# Editing a helical minibinder against a methyltransferase family protein

Target, a methyltransferase family protein: MTPERPGPDEPGDHYFTAEPASADERRTLSVELAGAPREVEVAPGVFSPGRIDAGTSVLLRQVEPPESAGTFLDLGCGWGPISLSLALAQPQAVVWGVDVNQRALDLLRRNAVRLGCDGVRAVTADEVPADVVFDEIWSNPPIRVGKAVLHELLRTWLPRLAPGGRAYLVVQKNLGADSLQSWIGRELPGLTAARLASSKGFRVLRVSREEPGG

Starting binder, 74 residues: DDDDEAEERRLRRVFDFSPPDLLKEAKRIVEERAERSGEEASPEEIRRRIEEFVSAWLLISPARRAQQRARRRR

Predicted structure:
Amino acid sequence: MTPERPGPDEPGDHYFTAEPASADERRTLSVELAGAPREVEVAPGVFSPGRIDAGTSVLLRQVEPPESAGTFLDLGCGWGPISLSLALAQPQAVVWGVDVNQRALDLLRRNAVRLGCDGVRAVTADEVPADVVFDEIWSNPPIRVGKAVLHELLRTWLPRLAPGGRAYLVVQKNLGADSLQSWIGRELPGLTAARLASSKGFRVLRVSREEPGG
Amino acid sequence: DDDDEAEERRLRRVFDFSPPDLLKEAKRIVEERAERSGEEASPEEIRRRIEEFVSAWLLISPARRAQQRARRRR
């Protein structure tokens, strides 16, 4: 018996109403997170459902884990590889995993329980209180959406770095990594951006927020 | 150039769109980009790009979107 298909809606019409995966759709995957093999759940209908994608792998390999607890953001968290890595590295941190896809957020919540990551908050953007600032922001942002949308995404979130805070962004080199680095330093007050690493066609940018008083 | 500036103005106005209107605008933008590039993309690939576009836009703060809408009324 095939599942009942929704009516003749356009492709993507269900994106705003995506539901958590059923038990039949979920499967277990063994991945390395925070230096050890971990079992996680994945499902169809989320970004990179069968593995840690190449850009995120570069990000996690090339950036030192946080050295102390704090408030961290995983922007576009998916099923949670970045959020879970941060929480495993700093078990007393608060990690905000932000996504729009309720299926992804449900997977992150399940994976956080499975791995004992009590500080993970899997939420939509509007569920993050306006006064929360972040010691670190980690993201594999959607670069293919075009420059204007990417810039507005970064204008929304990067100014929420705490003074002295850092963001780490992984982007494909051939999709405007140099231009993005320059744009951040030029257009976002109090922020600088530097190349931290390049690997396998990806670049990791480190964004730094000035400390007061210099 | 002039087309890039017009697209940026159009994208900035997306803050006023309801979710169904955002989806329609995303579809139009993604399809125009595919035509302009000359790339032959399958219907499934186009669908995926539309969903990625909408996802990125919805990660932009709802408060920022509401604030921009209020400024236009004043």
């Amino acid at each position: 018996m095939t599942p009942e298909r929704p009516g003749p809606d356009e492709p993507g019409d269900h994106y705003f109403t995506a539901e958590p995966a059923s038990a039949d759709e979920r499967r277990t995957l063994s991945v390395e997170l925070a230096g050890a093999p971990r079992e996680v759940e994945v499902a169809p209908g989320v970004f990179s459902p069968g593995r840690i994608d190449a850009g995120t792998s570069v990000l996690l390999r090339q950036v030192e884990p946080p050295e102390s607890a704090g408030t961290f953001l995983d922007l576009g968290c998916g099923w949670g590889p970045i959020s879970l890595s941060l929480a495993l590295a700093q078990p007393q941190a608060v990690v905000w995993g932000v996504d729009v896809n309720q299926r992804a957020l449900d997977l992150l919540r399940r994976n956080a329980v499975r791995l004992g990551c009590d500080g993970v908050r899997a939420v939509t953007a509007d569920e993050v209180p306006a006064d929360v600032v972040f010691d670190e922001i980690w993201s594999n942002p959607p670069i293919r959406v075009g420059k204007a949308v990417l810039h507005e995404l970064l204008r929304t979130w990067l100014p929420r770095l705490a003074p002295g805070g850092r963001a780490y962004l992984v982007v494909q080199k051939n999709l405007g990594a140099d231009s993005l680095q320059s744009w951040i330093g030029r257009e976002l007050p109090g922020l600088t951006a530097a190349r931290l690493a390049s690997s396998k066609g990806f670049r990791v940018l480190r964004v730094s927020r000035e400390e007061p008083g210099g | 150039d002039d087309d890039d500036e017009a697209e940026e103005r159009r994208l900035r106005r997306v803050f006023d769109f309801s979710p169904p209107d955002l989806l329609k605008e995303a579809k139009r933008i993604v399809e125009e980009r595919a035509e302009r590039s000359g790339e032959e993309a399958s219907p499934e690939e186009i669908r995926r790009r539309i969903e990625e576009f909408v996802s990125a836009w919805l990660l932009i703060s709802p408060a920022r979107r509401a604030q921009q809408r209020a400024r236009r009324r004043r």

The binder's third helix supplies most of the starting interface. It meets target Tyr15 and Phe16, a hydrophobic patch including Val100, Val149 and Leu153, and polar neighbors such as Asp126 and Glu152. The first two helices add further contacts.

All structures and outcomes here come from computation, and none has been checked by experiment. Each step edits the baseline, the best design so far. Edited residues belong to the binder, and their contact partners belong to the target.

## Step 1: Positions 12 and 59

Arg12 to Lys changes a helix 1 residue with no stable partner. Leu59 to Tyr changes a helix 3 residue that lies against target Val98, Asp99, Val100 and Leu153, its backbone hydrogen-bonded to Trp157.

Binding is expected to decrease, so the baseline stays. The variant has no reliable pose from which to read contacts. Tyrosine may be too bulky and polar for this pocket, though neither edit is isolated.

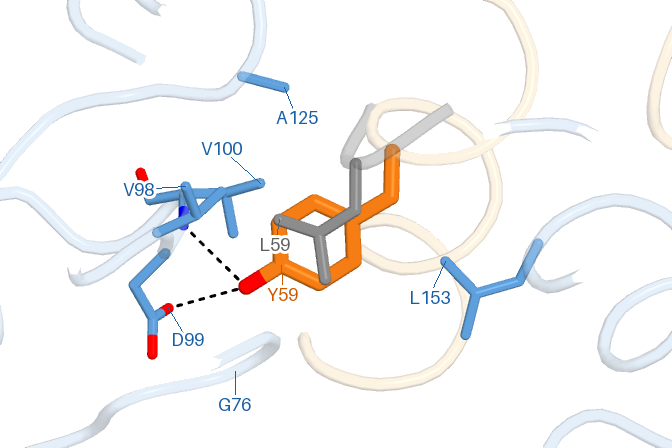
Leu59 to Tyr near target Val98, Val100 and Leu153, with the old side chain gray, the new one orange and target residues blue. Only one of the repeated predictions is pictured each time, with dashes for its possible hydrogen bonds; the text goes by what most predictions agree on, which may be fewer bonds.

## Step 2: Position 62

Pro62 to Gly edits helix 3 where it rests against target Asp126.

The short version: far better predicted binding, and a new baseline. Gly62 only grazes Ala125 and Asp126. Elsewhere, binder Glu8, Arg12 and Glu51 reach target Ala148, Glu152 and Phe16 respectively, while binder Ala56 leaves Val145. Removing the rigid proline probably lets the binder settle differently.

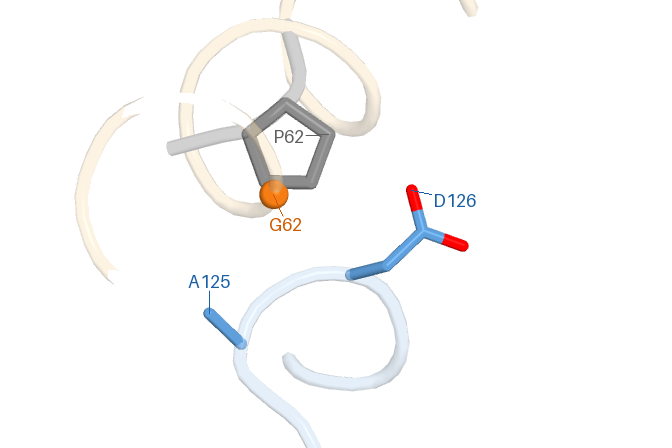
Pro62 to Gly beside target Ala125 and Asp126.

## Step 3: Position 8

Glu8 to Arg reverses a helix 1 charge that touches target Ala148 and sits near the similarly charged Glu152.

The predicted verdict is neutral, and the edit is dropped. Arg8 keeps the Ala148 contact. Any relief from repulsion may be offset by losses elsewhere, including binder Glu51's contact with Phe16.

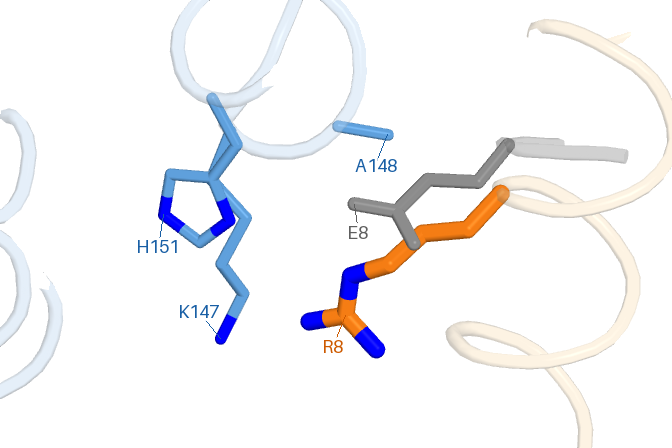
Glu8 to Arg near target Lys147, Ala148 and His151.

## Step 4: Positions 28 and 47

Arg28 to Glu alters a helix 2 residue with no lasting contact. Arg47 to Glu alters a helix 3 residue touching target Pro11.

Modelled binding holds, so the baseline stands. Neither glutamate finds a steady partner, which suggests that the Pro11 contact is dispensable.

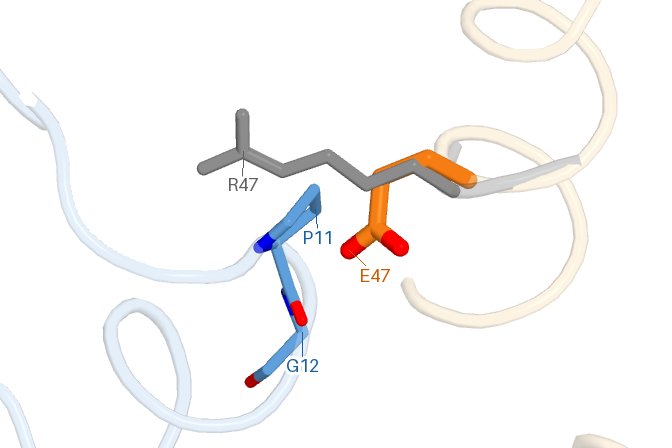
Arg47 to Glu near target Pro11 and Gly12.

## Step 5: Positions 48 and 51

Arg48 to Glu and Glu51 to Arg swap charges on helix 3. Arg48 contacts target Arg144, and Glu51 lies against Tyr15 and Phe16.

This variant should, by prediction, bind as well as the baseline, and it is not kept. Glu48 only brushes Arg144, while Arg51 retains both aromatic partners. Those rings may simply accept a long side chain of either charge.

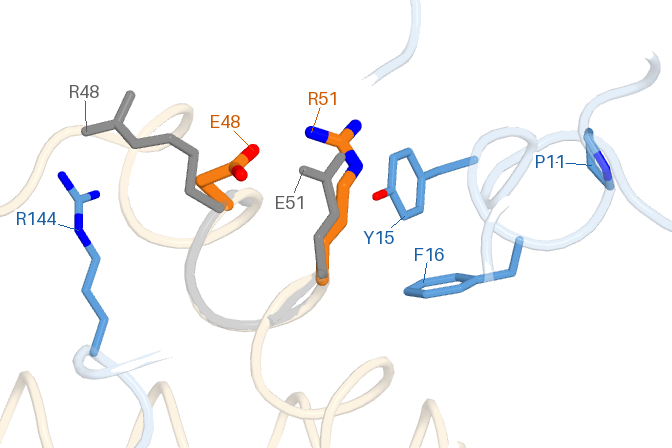
Glu51 to Arg and Arg48 to Glu, with target Tyr15, Phe16 and Arg144.

## Step 6: Positions 23 and 56

Leu23 to Phe enlarges a helix 2 residue touching target Asp13. Ala56 to Val enlarges a helix 3 residue just within reach of Pro142, Val149 and Leu153.

The double mutant looks like an improvement in the model and becomes the baseline. Phe23 spans target Pro11, Gly12 and Asp13, and Val56 fits against Pro142, Val145, Val149 and Leu153. Fuller nonpolar packing is the likely reason, although the credit cannot be divided.

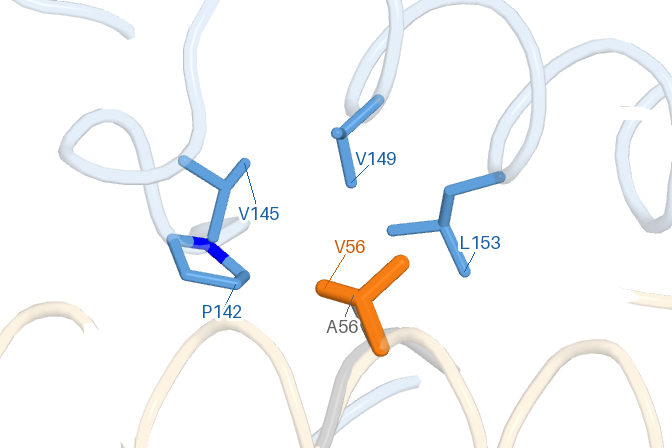
Ala56 to Val among target Pro142, Val145, Val149 and Leu153.

## Step 7: Positions 8 and 63

Glu8 to Asp shortens a residue that now touches target Ala148, hydrogen-bonds to His151 and forms a salt bridge with Arg155. Ala63 to Thr enlarges a helix 3 residue set against Trp157.

Binding is expected to fall, and both edits are discarded. Asp8 keeps the polar bonds but loses Ala148, while Thr63 only skims Trp157 and its surroundings. Either loss of close packing could be responsible.

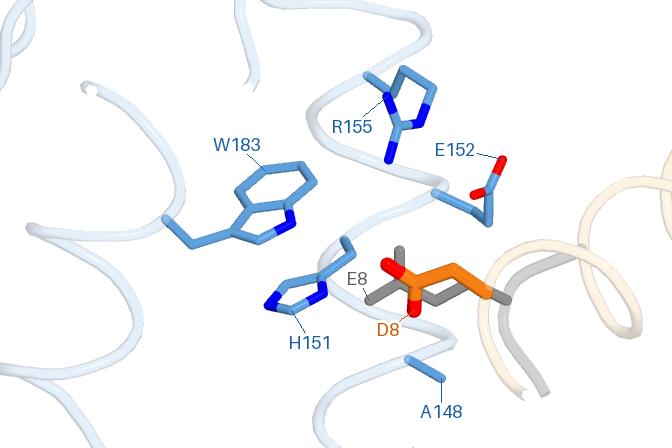
Glu8 to Asp near target Ala148, His151, Glu152 and Arg155.

## Step 8: Positions 52 and 66

Glu52 to Arg replaces a helix 3 residue that touches target Pro142 and holds Arg144 by a salt bridge and a backbone hydrogen bond. Ala66 to Arg replaces one lying loosely by Asp126, Val128 and Ala130.

In short, predicted binding is worse, and the baseline stays. Arg52 retains only Pro142. Arg66 hydrogen-bonds to the Asp126 backbone, while binder Arg69 loses that bond. Extra positive charge near target Arg144 may be the cost, but the pair leaves this uncertain.

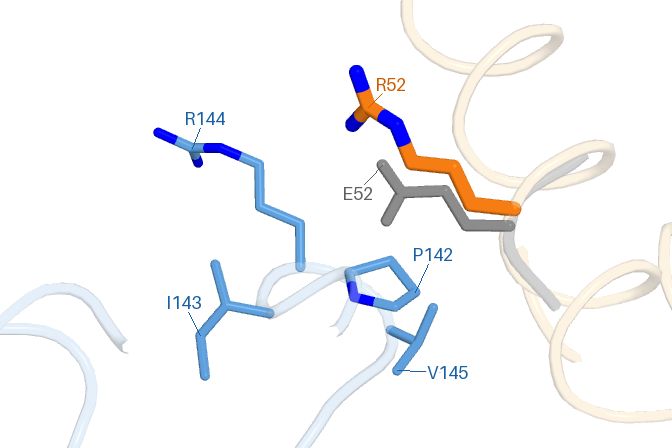
Glu52 to Arg beside target Pro142, Ile143 and Arg144.

## Step 9: Positions 15 and 27

Phe15 to Lys removes a helix 1 ring lying against target Val149 and Glu152. Lys27 to Asn changes a helix 2 residue without a regular partner.

The computed verdict is a loss, so neither is kept. Lys15 makes no stable contact, Asn27 brushes target Pro11, and binder Glu8 lets go of His151 and Arg155. Losing the ring plausibly loosens helix 1, though Asn27 may contribute.

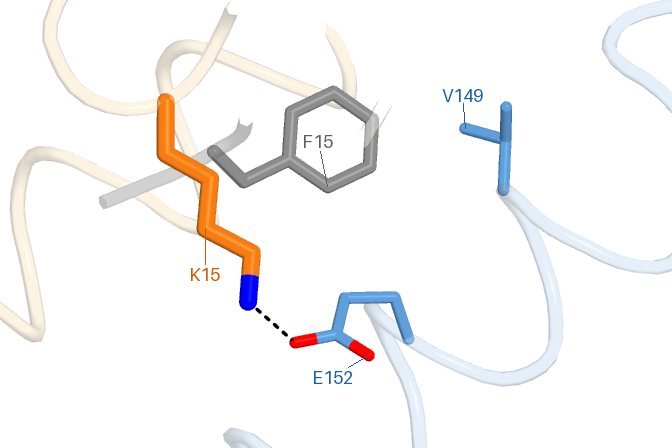
Phe15 to Lys near target Val149 and Glu152.

## Step 10: Positions 11 and 62

Leu11 to Asp puts a charge where helix 1 meets target Ala148 and Val149. Gly62 to Thr adds a side chain where the binder grazes Ala125 and Asp126.

Predicted binding holds, and the baseline is unchanged. Asp11 makes only faint contacts, while Thr62 rests on Ala125. Binder Glu8 loses its salt bridge to Arg155, and binder Glu39 gains one to Arg144. These shifts may cancel.

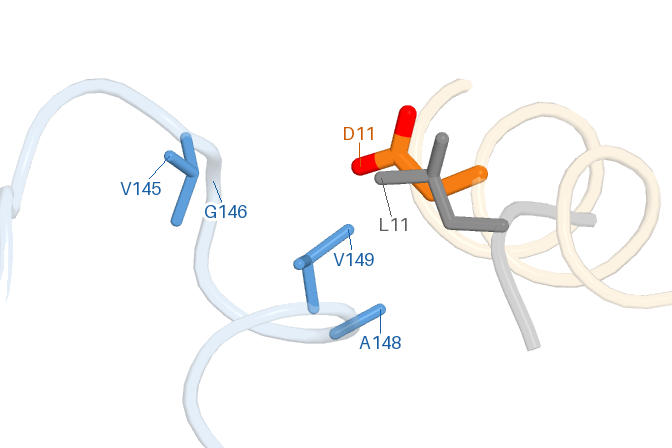
Leu11 to Asp near target Ala148 and Val149, with the old binder laid onto the new pose.

## Step 11: Position 11

Leu11 to Ile reshapes the side chain against target Ala148 and Val149.

The variant is predicted to bind as well as the baseline and is set aside. Ile11 keeps both partners, as suits a similarly sized hydrophobic residue.

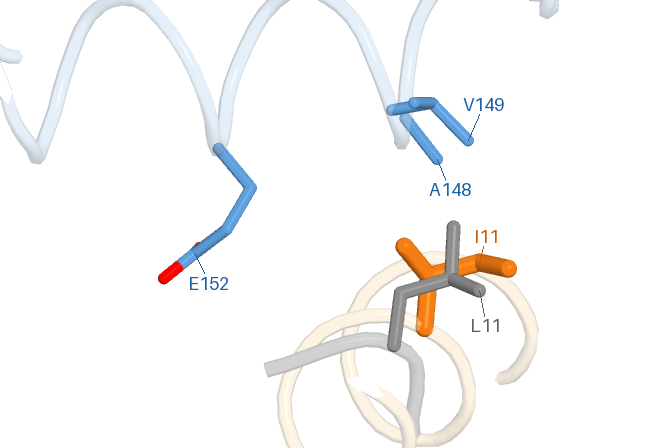
Leu11 to Ile near target Ala148, Val149 and Glu152.

## Step 12: Positions 4 and 24

Asp4 to Ser, in helix 1, and Lys24 to Glu, in helix 2, change residues with no persistent target contact.

In the model this looks like a wash, and the baseline remains. Neither replacement engages the target, which probably explains the indifference.

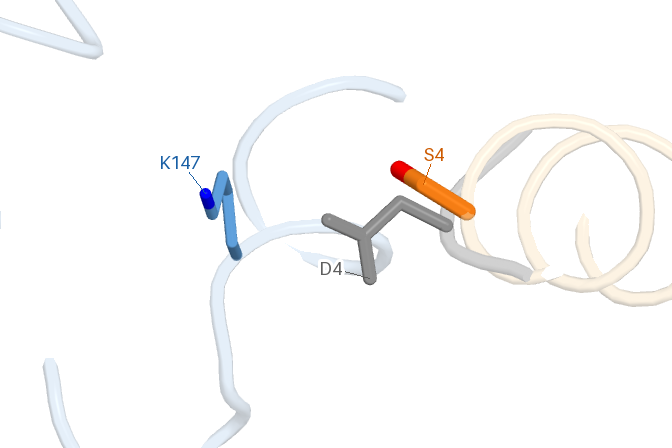
Asp4 to Ser near target Lys147.

## Step 13: Position 47

Arg47 to Phe puts a ring where the binder touches target Pro11.

Binding is expected to stay level, so the edit is not adopted. Phe47 contacts Tyr15 instead, apparently an even trade.

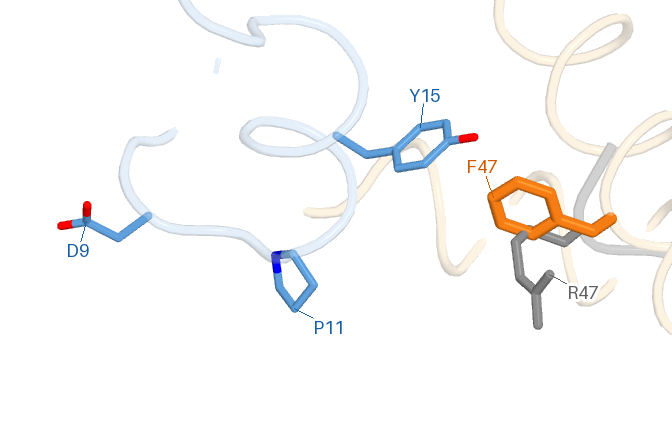
Arg47 to Phe near target Asp9, Pro11 and Tyr15.

## Step 14: Position 66

Ala66 to Met lengthens a side chain that just reaches target Asp126, Val128 and Ala130.

The short version is no predicted change, and Ala66 stays. Met66 leans on Asp126, but binder Arg69 loses its hydrogen bond there, perhaps offsetting the added contact.

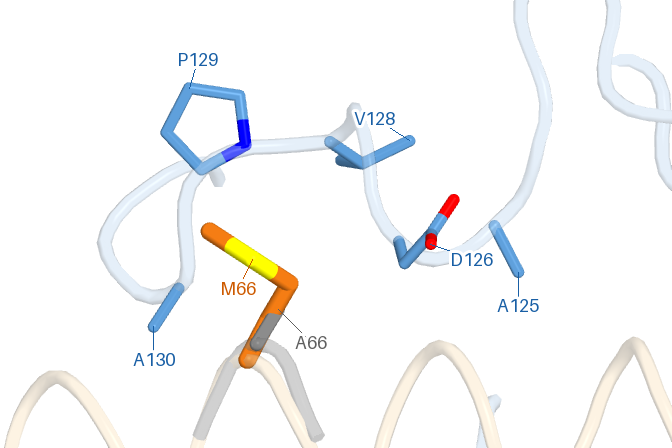
Ala66 to Met near target Asp126, Val128 and Ala130.

## Step 15: Positions 51 and 66

Glu51 to Asp shortens a residue now only lightly touching target Gly12, Tyr15 and Phe16. Ala66 to Pro stiffens the backbone near Asp126, Val128 and Ala130.

The modelled verdict is neutral, and both are dropped. Asp51 loses Phe16, and Pro66 meets Ala130. Binder Gln67 gains hydrogen bonds to Asp126 as binder Arg65 and Arg69 lose their links to it, possibly a balanced exchange.

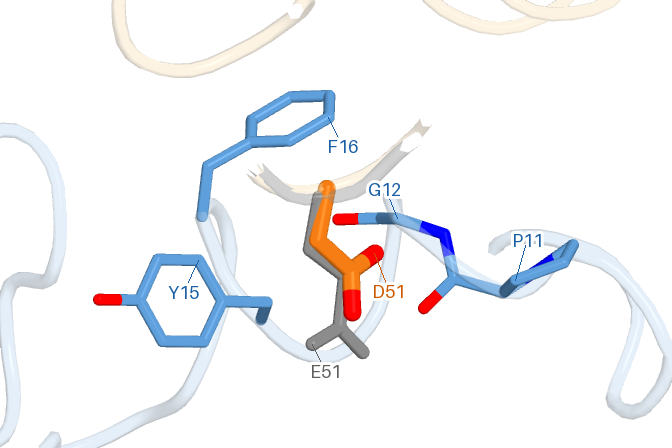
Glu51 to Asp near target Gly12, Tyr15 and Phe16.

## Step 16: Position 52

Glu52 to Gln neutralizes the residue that touches target Pro142 and bonds to Arg144.

Computed binding holds, leaving the baseline in place. Gln52 keeps only Pro142, so losing the Arg144 bonds is unlikely to explain step 8 by itself.

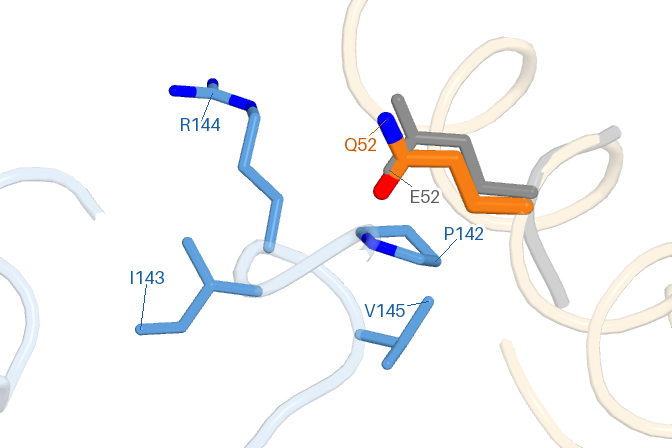
Glu52 to Gln beside target Pro142, Ile143 and Arg144.

## Step 17: Position 47

Arg47 to Val puts a short, branched residue at the contact with target Pro11.

The variant should match the baseline in predicted binding and is not retained. Val47 still touches Pro11, and this position seems to have little preference.

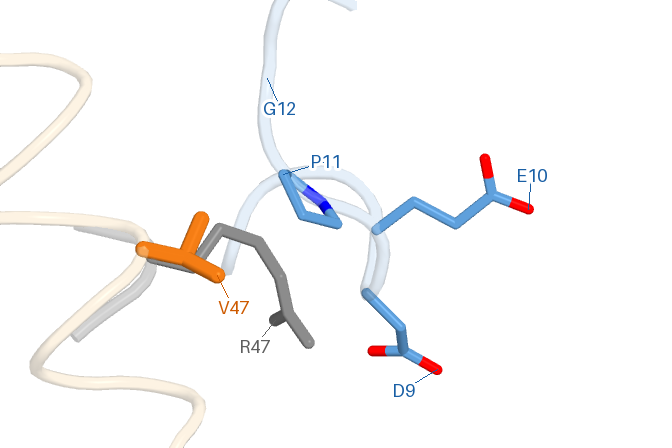
Arg47 to Val near target Glu10, Pro11 and Gly12.

## Step 18: Positions 47 and 67

Arg47 to Glu reverses the charge beside target Pro11. Gln67 to Phe replaces a helix 3 residue that only skims Ala130.

The mutant looks like a predicted improvement, and both edits are kept. Glu47 has no steady partner, Phe67 settles against Ala130, and binder Phe23 gains Phe16. Step 4's neutral result with Glu47 points toward the added ring, but Phe67 is never tried alone.

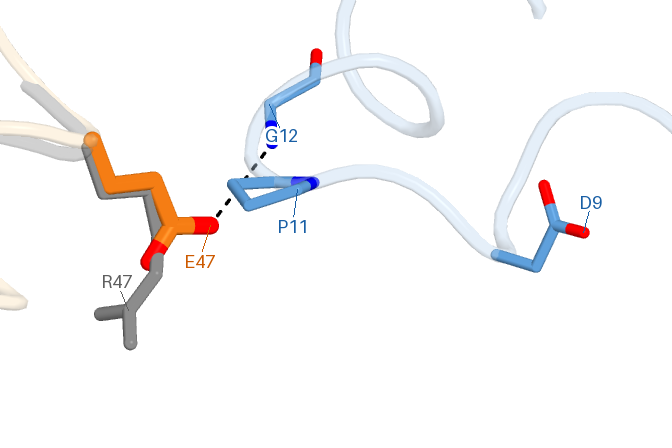
Arg47 to Glu near target Asp9, Pro11 and Gly12.

## The resulting design

The best design overall comes from step 18: DDDDEAEERRLRRVFDFSPPDLFKEAKRIVEERAERSGEEASPEEIERRIEEFVSVWLLISGARRAFQRARRRR

It carries Leu23 to Phe, Arg47 to Glu, Ala56 to Val, Pro62 to Gly and Gln67 to Phe. It is predicted to bind far better than the starting binder, with a confidently modelled interface.

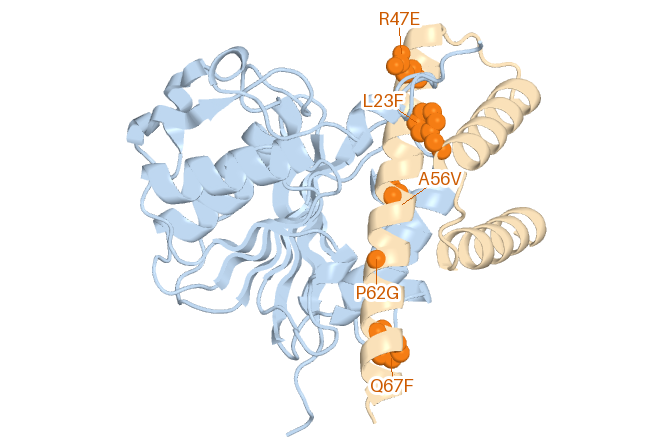
The final complex, with the target pale blue, the binder pale orange and side chains that differ from the start as orange spheres.

## What this target wants

The predictions favor a nonpolar face on helix 3. Binder Phe53, Val56, Leu59 and Ile60 cover the patch around target Val100, Val149 and Leu153, while binder Phe23, Val54 and Leu58 meet Phe16. Binder Phe15 against Glu152, Ala63 against Trp157 and Phe67 against Ala130 extend this packing, although evidence for them comes from paired edits.

The clearest single lesson is to avoid proline at binder position 62, where glycine gives a large predicted gain and threonine appears tolerated. Tyr59, Lys15, Asp8 with Thr63, and Arg52 with Arg66 also warrant caution, since all occur in double mutants predicted to bind worse.

Charged contacts at the rim seem more negotiable. Binder positions 8, 47 and 51 each accept either charge in at least one variant, and position 52 can give up its salt bridge. Overall, the models favor close hydrophobic fit and freeing the backbone at position 62 over adjusting surface charge.